# Designing a minibinder for small nuclear ribonucleoprotein E

The site on small nuclear ribonucleoprotein E poses a mixed chemical problem. A binder has to cover exposed aromatic and aliphatic side chains, satisfy the backbone groups along a strand edge, and accommodate charged residues nearby.

Target sequence: MSGRQQRVMIQPINVIFRHLQQQTRVSLWLYDNVEYRLEGKIIGFDEFMNVTLADAEEVHMNAQKDRKPLGRLLLKGDNITLIQPAM

Starting 79-residue minibinder: PGPRATEAEIERILRLVRRLAEEFKRDGVKLSEADFDELERKARKDLEKATAPGAFRAGLKVLARFMAEKDPEIVAFNP

Backbone model:
């Protein structure tokens, strides 16, 4: 049970924590809108998987649209599809 | 509790899921045609169980899990 249980139970928090420690700029995909993603640095998160971003930008999948600076954001975990490194 | 997703709805969501995975491949993650076939198979399995209102989110959940399995730096959120 060790490998399967460890991955399922702790993997999301461990990866988020790693991004916070490394000050990684990340891209967040949203469940309620696939037309844009949010990019920013993770500066905080909680046990409900809510995530705070600094220097956040709205990045449209239509490359013709400009990035929109958003500053600091709190994102509810239940709207986040996935987090990946921006680079 | 609602009606099950129709085949037309499932096919539309599978096309969306594939398009999103192709954009992810363009970001530098290596995905073979076998990977796309596996993603479609897994997504269809879950979509066939989904209600029509839940099918869109179900497809995105499968995509997120699939990508997190391919790259340890990706976090899938499965609330």

The binder's first helix faces target W29 and R37, its third helix lies against target Y31, and its C-terminal loop runs beside target T81 to I83. All structures and outcomes here are computed predictions, and none has been checked by experiment. Each step mutates the working design, meaning the best design so far.

Step 1. A to I at position 76: probable large impairment. Binder A76, in the terminal loop, only grazes target T81 and L82, and the variant cannot be placed reliably on the target. Both of its neighbours hydrogen-bond to the target strand, so a branched side chain may crowd that pairing. Alanine stays.

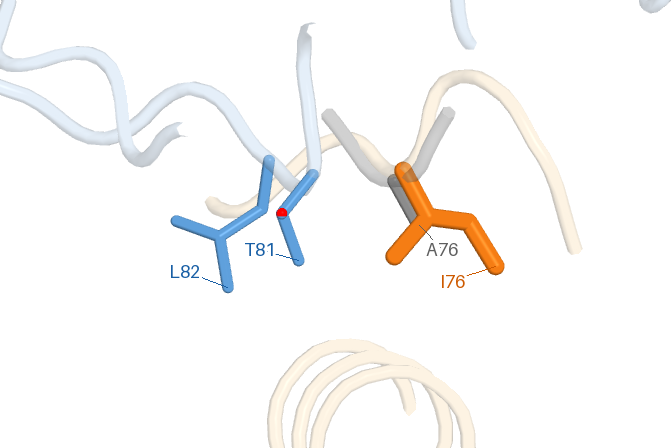
A to I at position 76, with the old side chain in gray, the new one in orange, and target T81 and L82 in blue. In every panel, a dashed line is a polar contact in that particular model; some don't hold up in repeat predictions, and the text doesn't count them.

Step 2. The variant with A to L at position 68, E to N at 73 and A to S at 76 is predicted to bind less tightly than the working design. Binder L68 reaches target M9, and binder S76 hydrogen-bonds to the target T81 backbone. However, loop position 73 loses its salt bridge to target R18 and its hydrogen bond to target H19, and binder A64 leaves the strand. The losses apparently outweigh the gains, and nothing is kept.

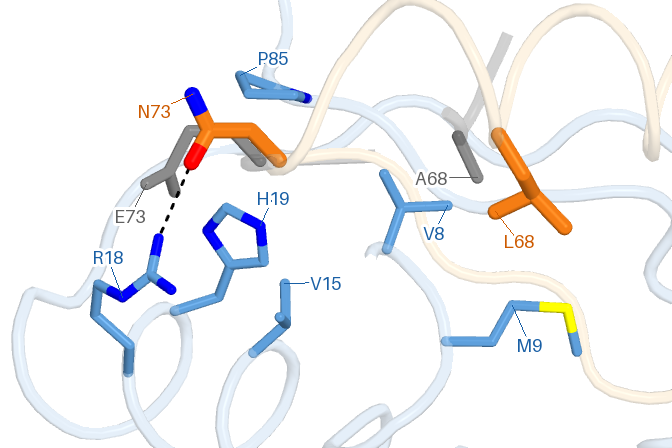
E to N at position 73 and A to L at 68, near target M9, R18, H19 and P85.

Step 3. With A to T at position 64 and V to M at 75, the binder is expected to bind far less readily. Binder A64 normally rests on target T81 and L82, and binder V75 on target P12, V15 and I16. No dependable complex emerges. Either larger side chain could be overfilling its space, and both are discarded.

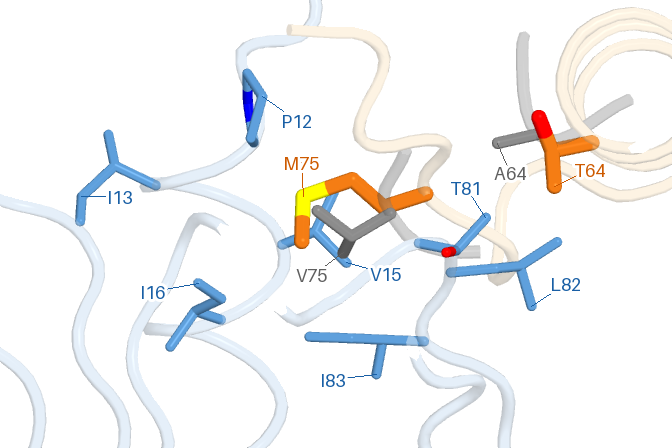
V to M at position 75 and A to T at 64, near target P12, V15, T81 and L82.

Step 4. L to M at position 63: probably a wash. On the third helix, flexible methionine settles against target W29, which leucine only brushes. The closer contact brings no evident benefit, so leucine remains.

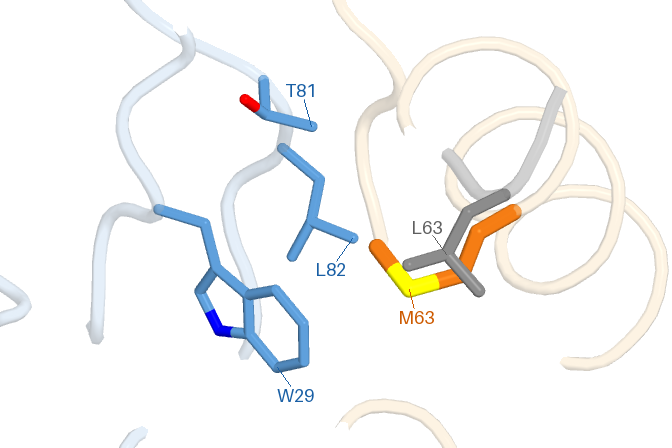
L to M at position 63, beside target W29, T81 and L82.

Step 5. The variant with A to T at position 64, A to K at 76 and F to M at 77 is predicted to bind far less tightly. Binder F77 ordinarily occupies a hydrophobic pocket that includes target I16, M49, I80 and I83. The variant has no trustworthy placement, and because all three mutations border the same target strand, none can be blamed alone. All are dropped.

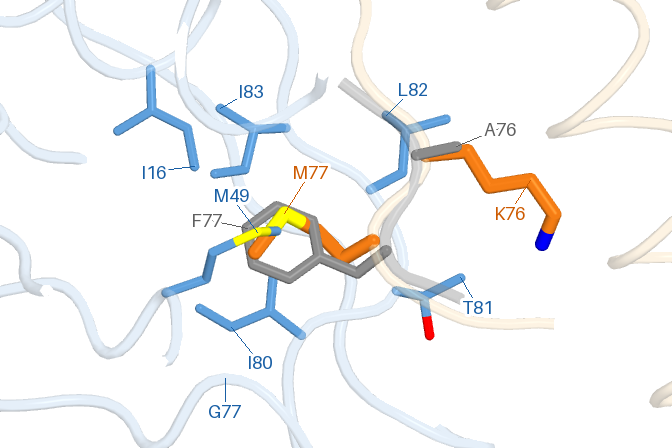
F to M at position 77 and A to K at 76, near target M49, I80 and T81.

Step 6. With L to N at position 63 and F to N at 77, the binder is expected to bind much less readily. Its position on the target becomes uncertain. A plausible cause is the amide at 77, which would give up water to enter a greasy pocket, though position 63 may contribute. Neither is kept.

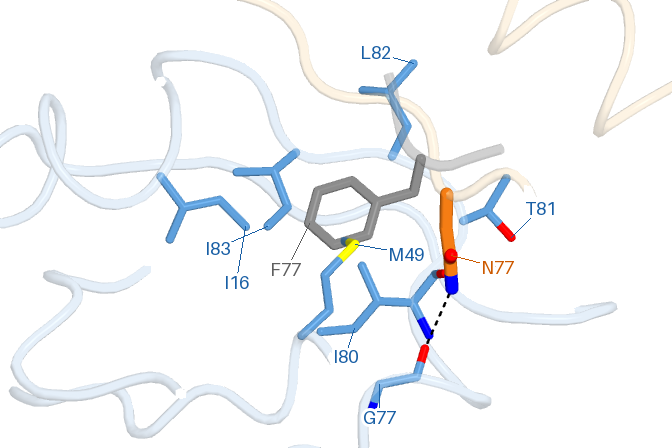
F to N at position 77, among target I16, M49, I80 and I83.

Step 7. L to P at position 60 and F to Y at 77: probable severe impairment. Binder L60 normally leans on target Y31, and the variant yields no convincing arrangement. Proline may distort the third helix, while tyrosine may bring an unsatisfied hydroxyl into the pocket. The working design stands.

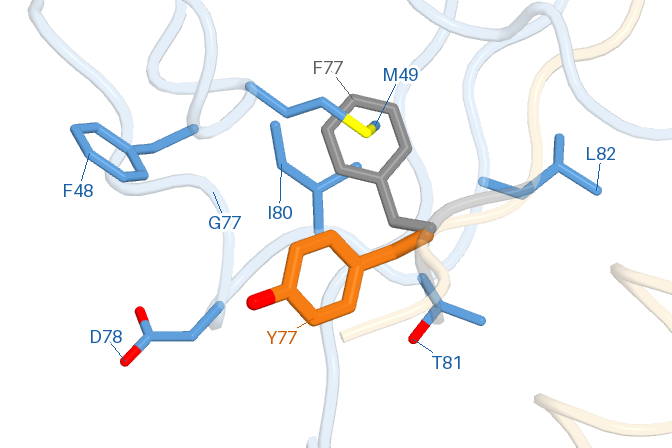
F to Y at position 77, near target F48, M49 and I80.

Step 8. The variant with R to W at position 57 and P to F at 72 is predicted to bind far less tightly. Binder R57 lies on target Y31 and hydrogen-bonds to the target D78 backbone, while binder P72 skims target V15 and R18. The new contacts cannot be assigned, but losing a positive charge or a loop-stiffening proline could matter. Both mutations are rejected.

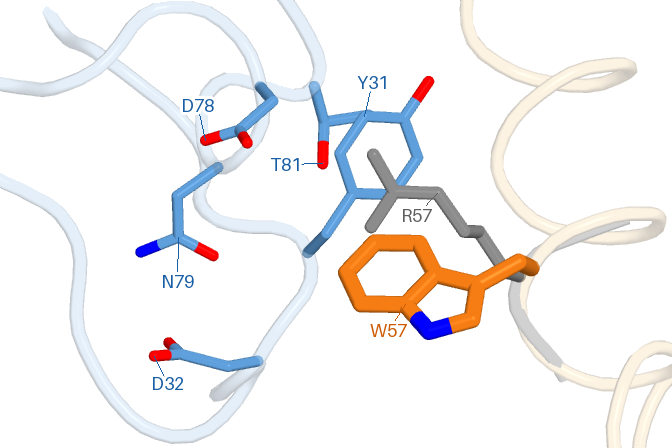
R to W at position 57, with the variant laid onto the earlier design's pose, near target Y31, D32 and D78.

Step 9. With F to L at position 24, L to S at 60 and V to T at 75, the binder is expected to bind less readily. The original residues touch target W29, Y31 and the P12 patch, respectively, and the variant's placement is unresolved. Serine and threonine put hydroxyls at nonpolar contacts, which may explain the decline. The set is dropped.

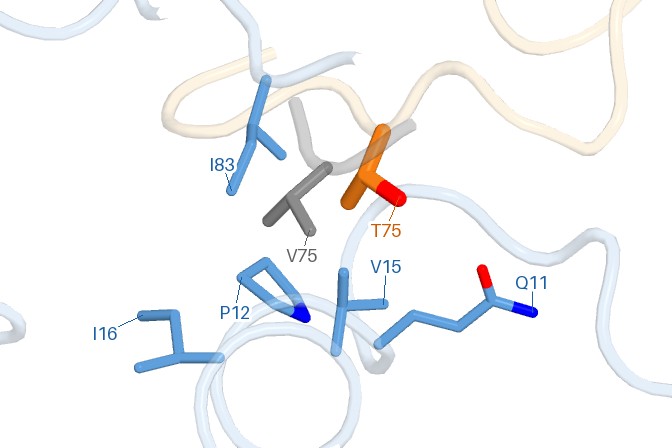
V to T at position 75, near target P12, V15, I16 and I83.

Step 10. D to Q at position 27, L to W at 60 and V to H at 75: probable impairment. Binder W60 spreads across target W29, Y31, D32, V34 and T81. Yet binder Q27 trades a salt bridge with target R37 for a hydrogen bond to target Q84, and binder H75 keeps its backbone pairing but loses target P12 and I16. Broader contact in one place seemingly fails to repay losses elsewhere, and nothing carries forward.

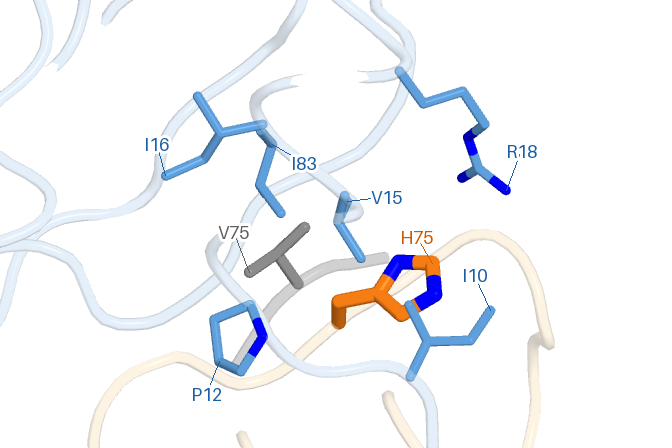
V to H at position 75, near target P12, V15, I16 and I83.

Step 11. The variant with F to M at position 24 and R to K at 57 is predicted to bind about as tightly as the working design. Binder M24 still covers target W29, and binder K57 retains target Y31 without the hydrogen bond to target D78. This suggests that neither the ring at 24 nor that bond is essential. The working design is unchanged.

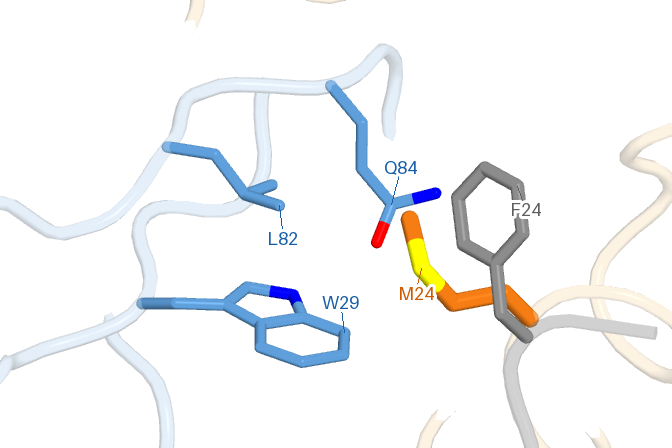
F to M at position 24, beside target W29, L82 and Q84.

Step 12. With F to L at position 24 and D to E at 46, the binder is expected to bind more readily. Binder L24 stays on target W29 but releases target Q84, which now hydrogen-bonds to binder D27. The smaller side chain may make room for that bond. Position 46, on the second helix, has no lasting target contact either way, although an indirect contribution is possible. Both mutations enter the working design.

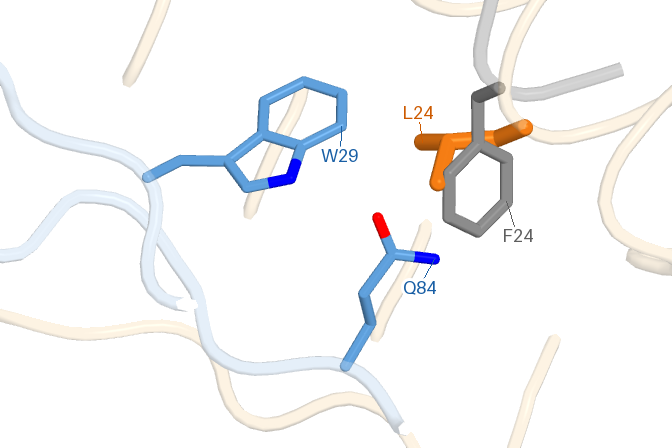
F to L at position 24, beside target W29 and Q84.

Step 13. F to I at position 77: probable improvement. Isoleucine preserves the backbone hydrogen bonds to target Y31 and T81 and still meets target M49, G77, I80 and I83, while giving up target I16 and V51. Its β-branched shape favors an extended backbone and may suit the strand pairing better. It is carried forward.

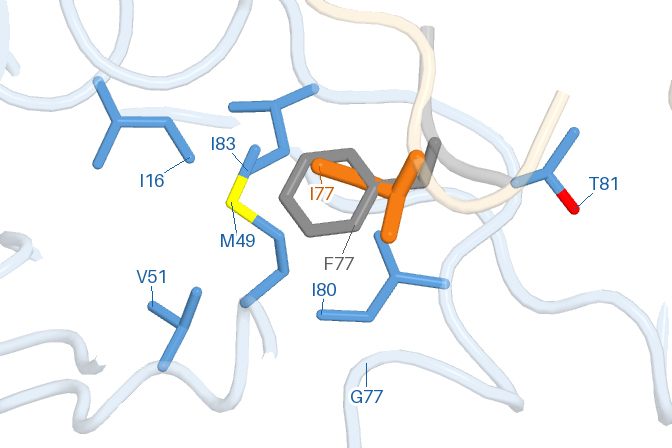
F to I at position 77, among target I16, M49, V51, I80 and I83.

Step 14. The variant with F to I at position 56 and R to L at 57 is predicted to bind much less tightly. Binder I56 nearly loses the contact that phenylalanine makes with target V34. Binder L57 keeps target Y31 but cannot hydrogen-bond to target D78. Since lysine also lacks that bond in step 11, lost positive charge or thinner packing at 56 seems a likelier cause. Neither is retained.

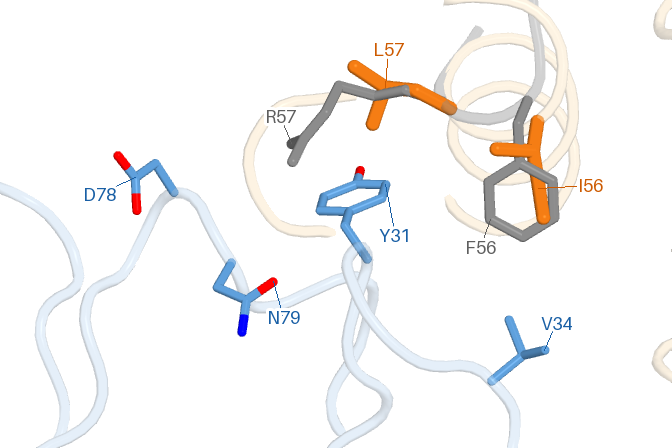
R to L at position 57 and F to I at 56, near target Y31, V34 and D78.

Step 15. With R to F at position 57, K to E at 61 and N to Y at 78, the binder is expected to bind far less readily. Binder F57 touches target Y31 and D32, but binder positions 60, 61, 77 and 78 all lose contact with that tyrosine. Removing positive charges and adding a negative one probably sits poorly near target D32 and D78. All three are discarded.

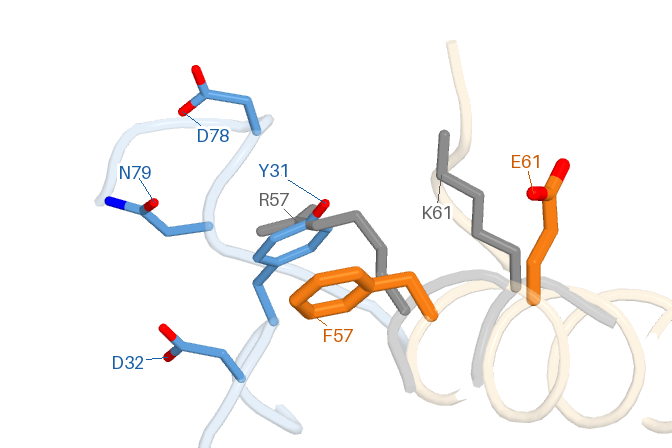
R to F at position 57 and K to E at 61, near target Y31, D32 and D78.

Step 16. E to Q at position 23, D to E at 27 and L to F at 63: probable improvement. The salt bridge to target R37 passes from binder position 23 to the lengthened side chain at 27, while binder Q23 hydrogen-bonds to the same arginine. Binder F63 lies against target W29. Methionine makes that contact without benefit in step 4, so the gain may come from the aromatic ring, the rearranged polar pair, or both. All three are kept.

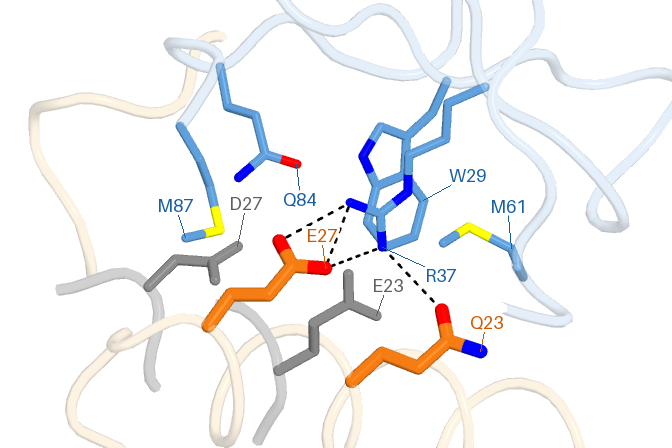
E to Q at position 23 and D to E at 27, near target W29, R37 and Q84.

The design from step 16 is the best overall and is predicted to bind far better than the starting one. It carries Q23, L24, E27, E46, F63 and I77.

Final sequence: PGPRATEAEIERILRLVRRLAEQLKREGVKLSEADFDELERKARKELEKATAPGAFRAGLKVFARFMAEKDPEIVAINP

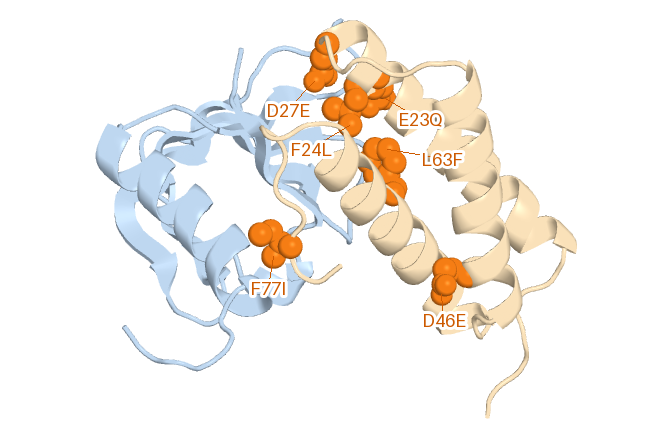
The final complex, with the target in pale blue, the binder in pale orange, and side chains that differ from the start as orange spheres.

The predictions favor a binder whose terminal loop pairs with the backbone of target T81 and I83. That loop does best with valine at 75 against target P12 and V15, a small alanine at 76, and isoleucine at 77 among target M49, I80 and I83. Single mutations support the choices at 76 and 77, whereas most other preferences are inferred from combined changes.

On the helices, the predictions favor hydrophobic side chains at binder positions 20, 24 and 63 around target W29, with glutamine at 23 and glutamate at 27 facing target R37. They also favor a small residue at 64, and leucine at 60 with long, positive side chains at 57 and 61 around target Y31. They argue against extra bulk at 64, 75 or 76, polar side chains at 75 or 77, proline in the third helix, and removing the positive charge near target D32 and D78.